# Tuning a minibinder against a four-helix bundle copper-binding protein

The target was a four-helix bundle copper-binding protein from Bacillales: MHYAMAHHNQNNMDQQQMVNIIQDCEATCEYTKYCILEMDGSNHRKEQLRLLEDCADICTLTAKCIARCSNFSKSIASLCAQICDTCGNHCLQHPDELSQHCGRVCLQCAQACRYFAMSA

The starting design was a 91-residue minibinder: SREERMAYLKTFNASELSLPEVDELAMLVLEYIEVLQEENGIGDTGETYFLRIKDGKLVLSVYNKKTKKSTEIVAKSVEELLEKVKEYVKQ

A model of the two together, with the target as the first chain:
Amino acid sequence: MHYAMAHHNQNNMDQQQMVNIIQDCEATCEYTKYCILEMDGSNHRKEQLRLLEDCADICTLTAKCIARCSNFSKSIASLCAQICDTCGNHCLQHPDELSQHCGRVCLQCAQACRYFAMSA
Amino acid sequence: SREERMAYLKTFNASELSLPEVDELAMLVLEYIEVLQEENGIGDTGETYFLRIKDGKLVLSVYNKKTKKSTEIVAKSVEELLEKVKEYVKQ
Repeated sequence: MHYAMAHHNQNNMDQQQMVNIIQDCEATCEYTKYCILEMDGSNHRKEQLRLLEDCADICTLTAKCIARCSNFSKSIASLCAQICDTCGNHCLQHPDELSQHCGRVCLQCAQACRYFAMSA
Repeated sequence: SREERMAYLKTFNASELSLPEVDELAMLVLEYIEVLQEENGIGDTGETYFLRIKDGKLVLSVYNKKTKKSTEIVAKSVEELLEKVKEYVKQ
């Protein structure tokens, strides 16, 4: 009884921390996409814009699934990590501070999602 | 436990960590920062954190959304990283 309750409490804290990281990544990707579309030379960012959209979408779904304890949360988190890695590494190829920040946020999210997917 | 995992990982140099252990350490460091912030009465700073291995060292990237500034905390070992994080939070 007590062991089960202690374990459950730790999972709730991990769950909320995971959701916060993923939602921050989603919001950052959306804001970065908006800002890039307002830039001169946004024509050269088409791949980045597509990745930002995919990253934001998978983050939205992943956060929802983790929050409601979906049986598919680990599978979805694994995909989220792959997409966030791809998006993050692409963002880091661009020199502007906006892209550099978004890249780091995406990689943080990927890291958290890998940890979640690999945990029992 | 998380405490046991941190105590174990604290004994390692950066070069001794596996990639999954770096991911785990990153999550433990986030929790450590949250605890330090609560202990010092610090609210949401708007900072994000990313931990990686680069050139045999632990590198924690810190970005502050409010100031738009980035900084890096670099350490050769987990124990050094935690010491520098503590100093960073308290400044």

The site lay along the target's helices, mixing charged residues (Asp14, Asp24, Arg114), polar ones (Gln17, His101, Gln108, Gln111) and more hydrophobic ones (Ile21, Leu107, Ala112, Tyr115). The binder met it mainly with its second helix and first two strands.

All structures and outcomes here were computed rather than measured, so they are plausible but untested predictions. Each mutant was made from, and compared with, the best design so far, called the template.

## 1. R2V and E24R

The takeaway for R2V with E24R was that predicted binding deteriorated. In the binder's first helix, Arg2 had formed a salt bridge with target Asp14 and a hydrogen bond to the backbone of target Gln10. The short, uncharged valine made no lasting contact. In the second helix, Arg24 rested against target Tyr115 as Glu24 had, while binder Thr48 lost touch with target Val105.

Either the missing polar contacts or the charge reversal could have been responsible. The starting design remained the template.

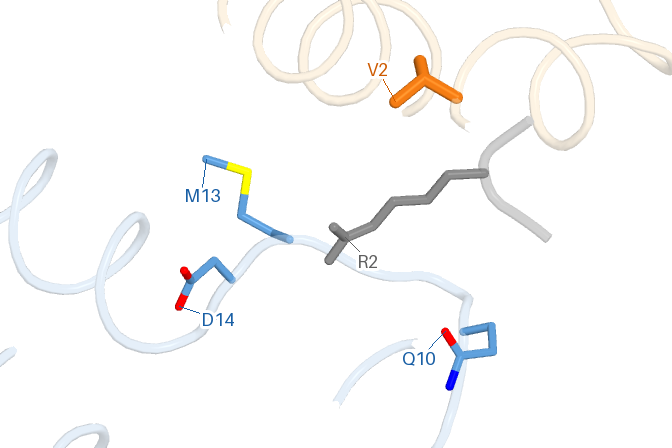
R2V beside target Gln10, Met13 and Asp14, with the old side chain in gray, the new one in orange and target residues in blue. The close-ups each come from a single predicted structure, whose polar contacts are dashed; only those that persist from model to model count as bonds in the text.

## 2. K65Y

The predicted effect of K65Y on affinity was strongly detrimental. Lys65, in a binder loop, had formed a salt bridge with target Asp24. With tyrosine there, the binder could not be placed reliably on the target. A neutral ring cannot replace lysine's positive charge, which suggests that the charge pair helped anchor the loop. The change was dropped.

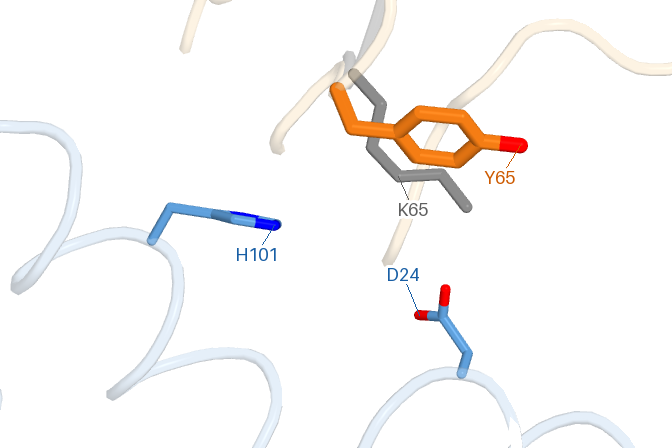
K65Y laid onto the template's pose, near target Asp24 and His101.

## 3. Y63H

With Y63H, modelled binding went up. Tyr63, on the binder's second strand, had leaned against target His101. Histidine kept that contact, added a hydrogen bond to the same residue and also touched target Arg104. Meanwhile, binder Thr48 traded target Val105 for Gln108.

Histidine's ring nitrogens can donate or accept hydrogen bonds, and the new bond probably explains the gain. This mutant became the template.

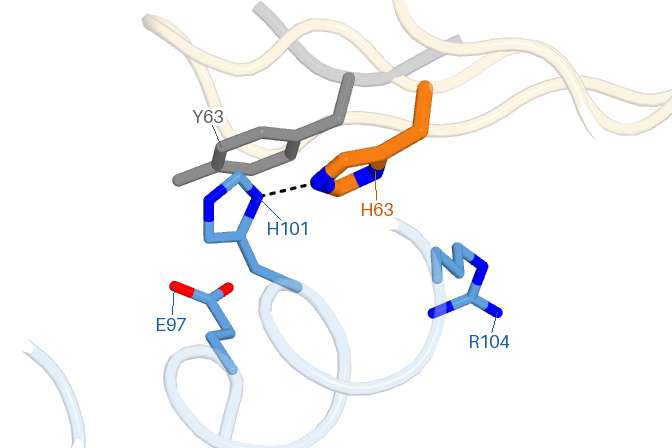
Y63H with target Glu97, His101 and Arg104.

## 4. D23Y and Y49S

For D23Y with Y49S, the takeaway was a sharp deterioration in predicted binding. Asp23, in the binder's second helix, had made a hydrogen bond to target Gln111 and a salt bridge with target Arg114. Tyrosine lost both and simply lay against target Arg114, Tyr115 and Met118. On the binder's first strand, Ser49 preserved the backbone hydrogen bond to target Gln108.

The binder also shifted, and its Glu34 lost a hydrogen bond to target Gln17. Removing the aspartate looks the likelier cause, though the changes were not tested separately. Neither was kept.

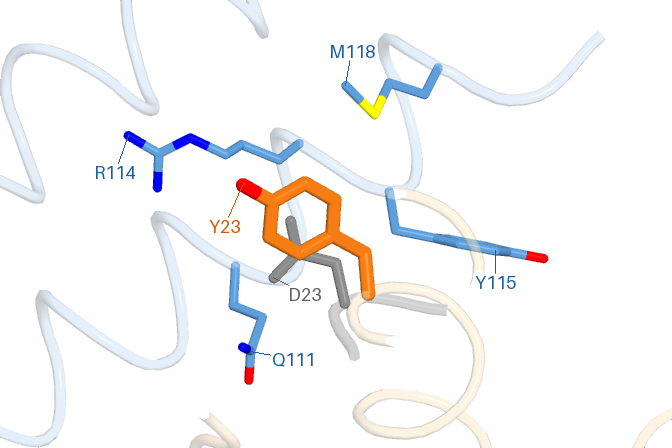
D23Y with target Gln111, Arg114, Tyr115 and Met118.

## 5. K65Y

On the template carrying His63, the expected effect of K65Y on affinity was again severely detrimental. Binder Lys65 had been pairing with target Asp24 and touching target His101, and its replacement left no dependable bound arrangement. The repeat strengthened the case for a positive charge here, and the lysine stayed.

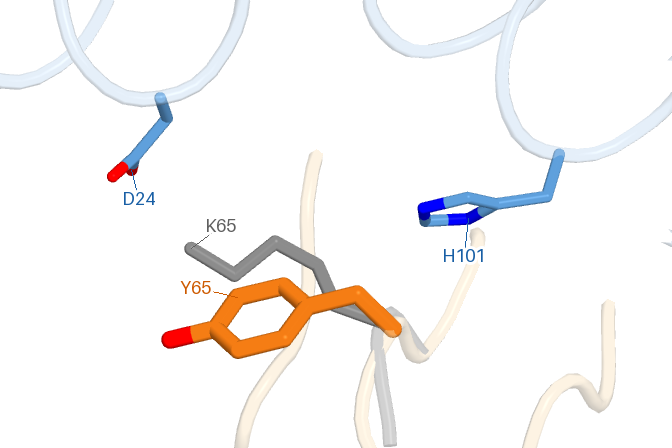
K65Y superimposed on the pose of the His63 template, beside target Asp24 and His101.

## 6. A26M

With A26M, predicted binding stayed roughly put. In the binder's second helix, both alanine and methionine touched target Gln111, so the longer side chain found no new partner. Elsewhere, binder Phe50 exchanged its contact with target Gln111 for one with Arg104. There seemed to be room for the bulk but little reward, and the template kept Ala26.

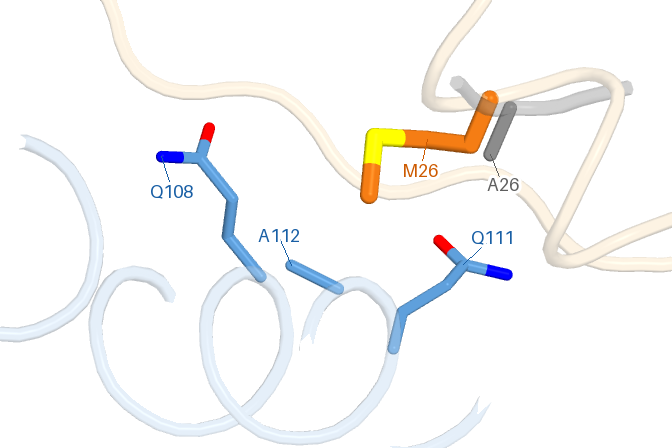
A26M with target Gln108, Gln111 and Ala112.

## 7. F50Y

The takeaway for F50Y was that computed binding improved. On the binder's first strand, tyrosine sat against target Leu107 and Gln111 just as phenylalanine had. The new contact appeared elsewhere, between binder Ser70 and target Arg104.

A ring tipped with a hydroxyl may suit this partly polar surface, but the contacts do not clearly explain the gain. F50Y joined Y63H in the template.

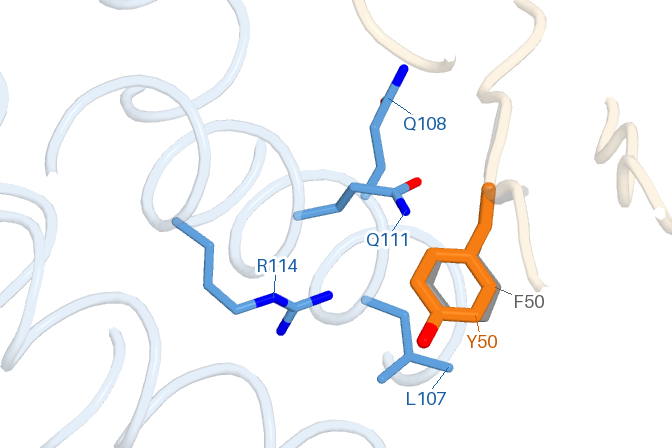
F50Y with target Leu107, Gln108, Gln111 and Arg114.

## 8. H63L

The modelled effect of H63L on affinity was strongly detrimental. Leucine still touched target His101 and Arg104, but its hydrocarbon side chain could not keep the hydrogen bond to His101. Binder Ser70 also lost its contact with target Arg104. Filling the space was apparently not enough without a polar partner for the target histidine. His63 stayed in the template.

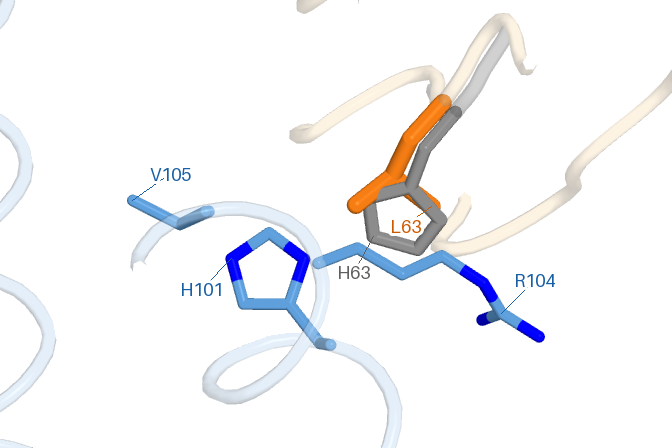
H63L with target His101, Arg104 and Val105.

## 9. T48A and S61T

When T48A and S61T were made together, predicted binding went up. On the binder's first strand, alanine maintained threonine's contact with target Gln108. On the second, Ser61 had had no consistent partner, whereas threonine reached target Arg104.

Threonine's extra methyl group offers more packing surface, and its branched shape suits strands. That is a plausible explanation, but neither change was tried alone, so the credit cannot be divided. Both were carried forward.

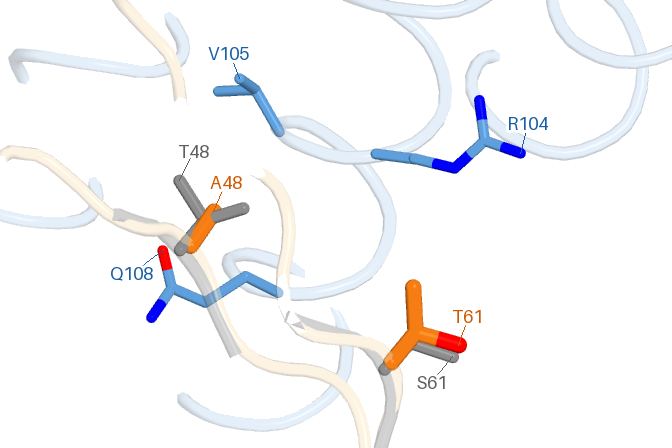
T48A and S61T with target Arg104, Val105 and Gln108.

## 10. E24R

For E24R alone, the takeaway was that expected binding deteriorated badly. Binder Glu24 had rested on target Tyr115, and with arginine no convincing complex emerged.

Reversing a charge next to the salt bridge between binder Asp23 and target Arg114 may have been unfavorable. This change could also account for the first mutant's decline, although the contacts do not explain why that mutant still docked. Glu24 was retained.

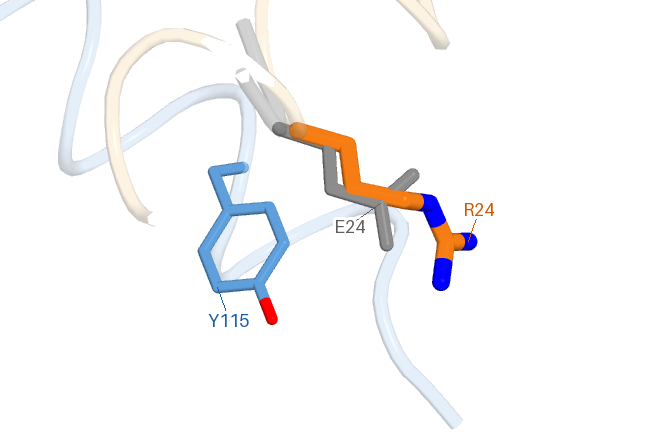
E24R laid onto the template's pose, next to target Tyr115.

## 11. V22N

The effect of V22N on predicted affinity was highly detrimental. Val22, in the binder's second helix, only grazed target Gln111, and asparagine did the same, yet the binder moved on the target.

Direct contacts do not explain this loss. Valine may have supported the binder's own fold in a way that polar asparagine, a poor helix former, could not. The change was discarded.

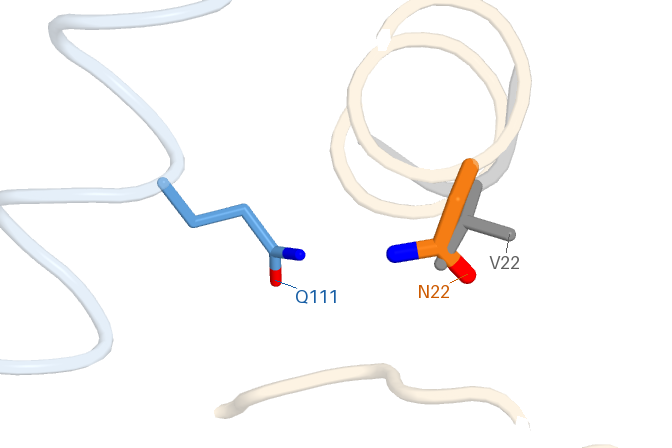
V22N near target Gln111.

## 12. S70Y

With S70Y, modelled binding went down steeply. Ser70, on the binder's third strand, had only brushed target Arg104, while tyrosine pressed against it. Binder Ala48 left target Gln108 for Arg104 and Val105, and binder Leu30 picked up target Ile21.

The added contacts did not make a better interface, perhaps because the large ring disturbed the surrounding fit. The template kept Ser70.

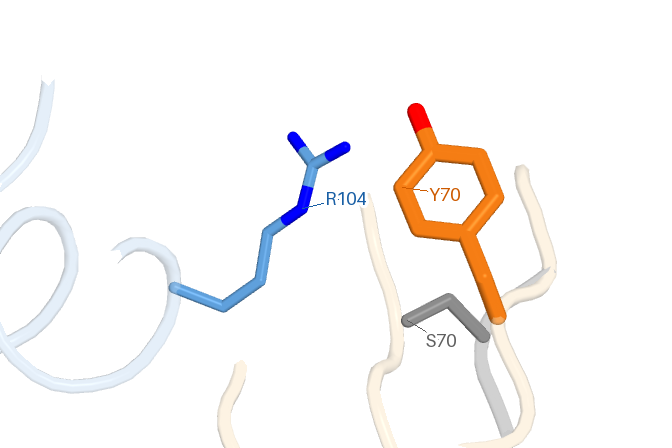
S70Y beside target Arg104.

## 13. K68H

The takeaway for K68H was that predicted binding held about steady. Lys68, on the binder's third strand, had lain against target Glu97 and His101. Histidine kept both contacts and added a hydrogen bond to Glu97. That bond may merely have compensated for losing a positive charge near the glutamate. The template was unchanged.

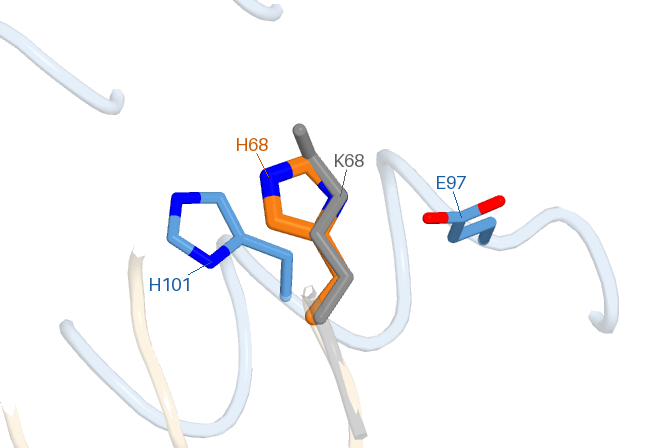
K68H with target Glu97 and His101.

## 14. Y50F and H63Y

The computed effect on affinity of Y50F with H63Y, which restored two starting residues, was detrimental. Binder Phe50 still touched target Leu107 and Gln111. Binder Tyr63 contacted target His101 and Arg104 and, unlike in the starting design, hydrogen-bonded to His101.

With the same partners before and after, the contacts did not explain the decline, though it agreed with the earlier preference for Tyr50. Neither reversal was kept.

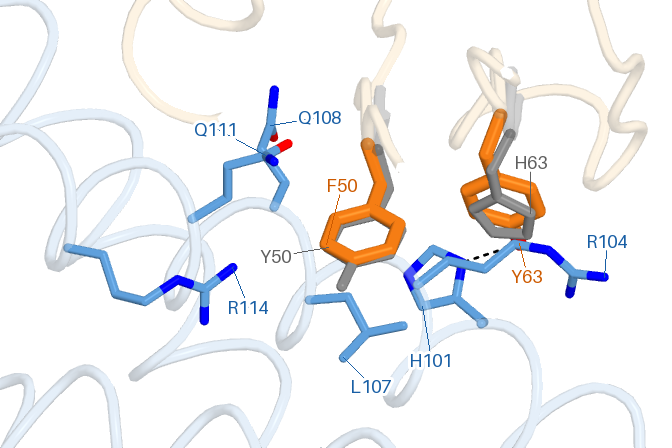
Y50F and H63Y with target His101, Arg104, Leu107, Gln108, Gln111 and Arg114.

## 15. M27V

With M27V, expected binding fell sharply. Met27 had reached from the binder's second helix to target Ala112 and Tyr115, and the valine mutant had no well-defined position on the target. Short, branched valine probably could not reach a hydrophobic patch that long, flexible methionine covered, and it is also less comfortable in a helix. Met27 stayed.

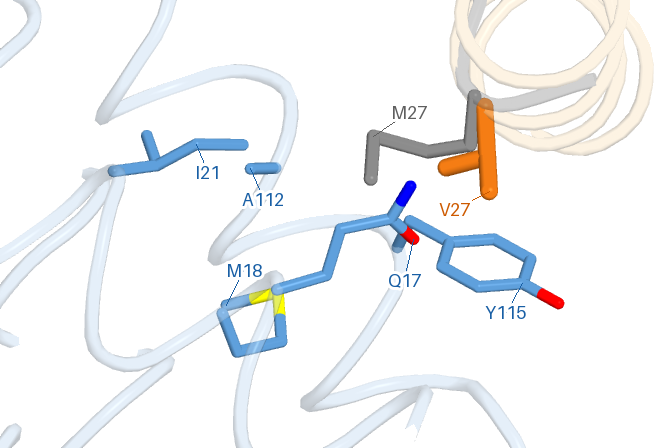
M27V overlaid on the template's pose, with target Gln17, Met18, Ile21, Ala112 and Tyr115.

## 16. L51F

For L51F, the takeaway was a large deterioration in predicted binding. Leu51, on the binder's first strand, had made a backbone hydrogen bond to target Gln111. With phenylalanine, the binder's placement became uncertain.

Phenylalanine has the same backbone groups, so that contact alone does not explain the result. The larger ring may have crowded the binder's own packing and displaced the strand. The change was dropped.

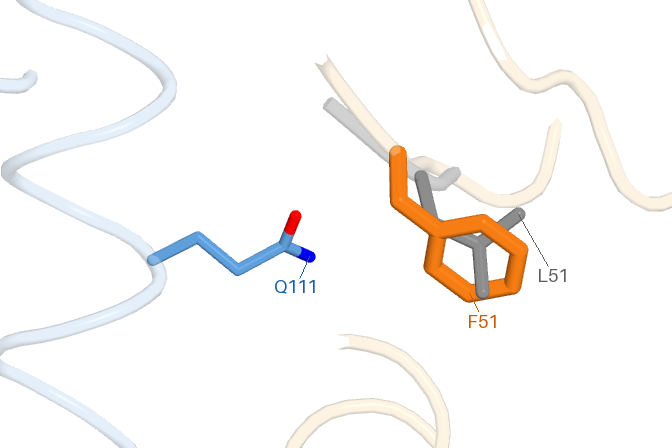
L51F laid onto the template's pose, near target Gln111.

## 17. H63Y

Little or no effect on affinity was expected from H63Y alone. Like histidine, tyrosine hydrogen-bonded to target His101 and touched both it and Arg104. The template kept His63.

This pointed to Y50F as the likely source of the loss in mutant 14. It also suggested that the hydrogen bond mattered more than the ring supplying it: tyrosine matched histidine when it made the bond, while leucine and the starting tyrosine lacked it and fell short.

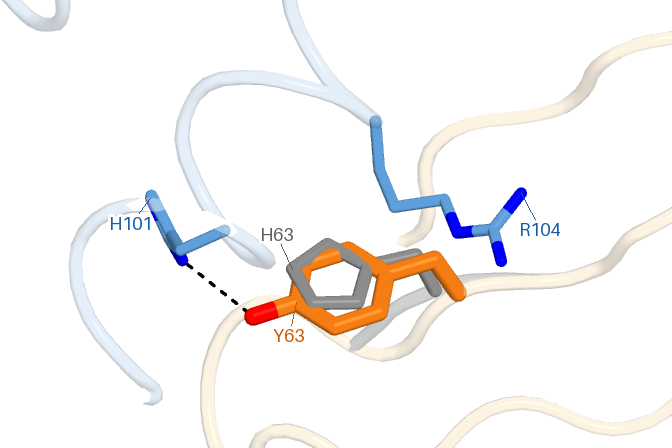
H63Y with target His101 and Arg104.

## 18. E34D and K68Y

With E34D and K68Y, modelled binding stayed about where it was. In the binder's second helix, shortening Glu34 to aspartate reduced its hydrogen bond with target Gln17 to a glancing contact. Binder Tyr68 kept lysine's contacts with target Glu97 and His101 and added Leu98. A loss and a gain may have cancelled, or both may have mattered little. Neither change was adopted.

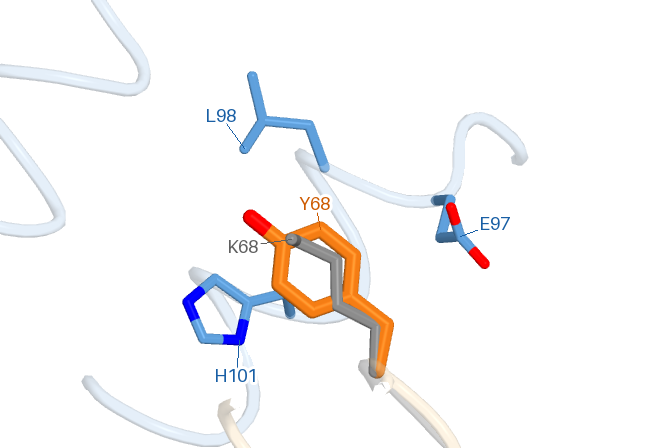
K68Y with target Glu97, Leu98 and His101.

## The final design

The best design overall was mutant 9: SREERMAYLKTFNASELSLPEVDELAMLVLEYIEVLQEENGIGDTGEAYYLRIKDGKLVLTVHNKKTKKSTEIVAKSVEELLEKVKEYVKQ

It carried T48A, F50Y, S61T and Y63H, all on the binder's first two strands. It was predicted to bind far better than the starting design, with a confidently modelled interface.

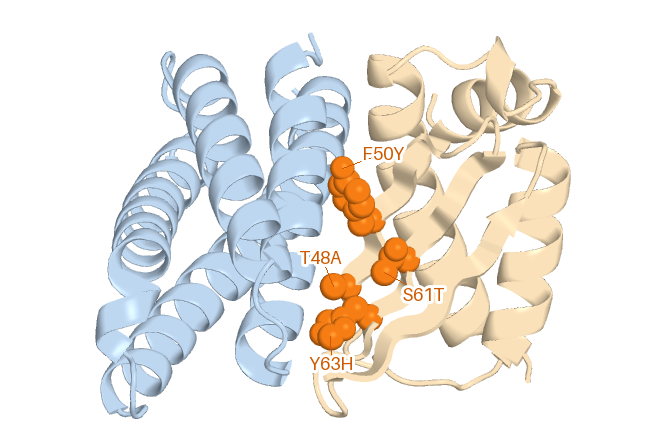
The final complex, with the target in pale blue, the binder in pale orange and side chains that differ from the start as orange spheres.

## What this target wants from a binder

The predictions favored complementary charges: binder Lys65 facing target Asp24 and, on less direct evidence, binder Asp23 facing target Arg114 and Gln111. Binder Arg2 paired with target Asp14, though its contribution was never isolated. Around target Tyr115, they favored keeping binder Glu24 and the long hydrophobic side chain of Met27.

On the binder's strands, they favored Tyr50 against target Leu107 and Gln111, and a residue at position 63 that hydrogen-bonds to target His101, either histidine or, in the final setting, tyrosine. Binder Ala48 and Thr61 were favored as a pair, facing target Gln108 and Arg104. Binder positions 26 and 68 tolerated other side chains without a predicted gain.

The binder changes to avoid, according to the predictions, were aromatic replacements for the salt-bridging residues at 65 and probably 23, a positive charge at 24, a short branched residue at 27 and a purely hydrophobic one at 63. Val22, Leu51 and Ser70 were also best left alone: their side chains did little directly with the target, yet a polar residue at the first or a large ring at either of the others sharply weakened predicted binding.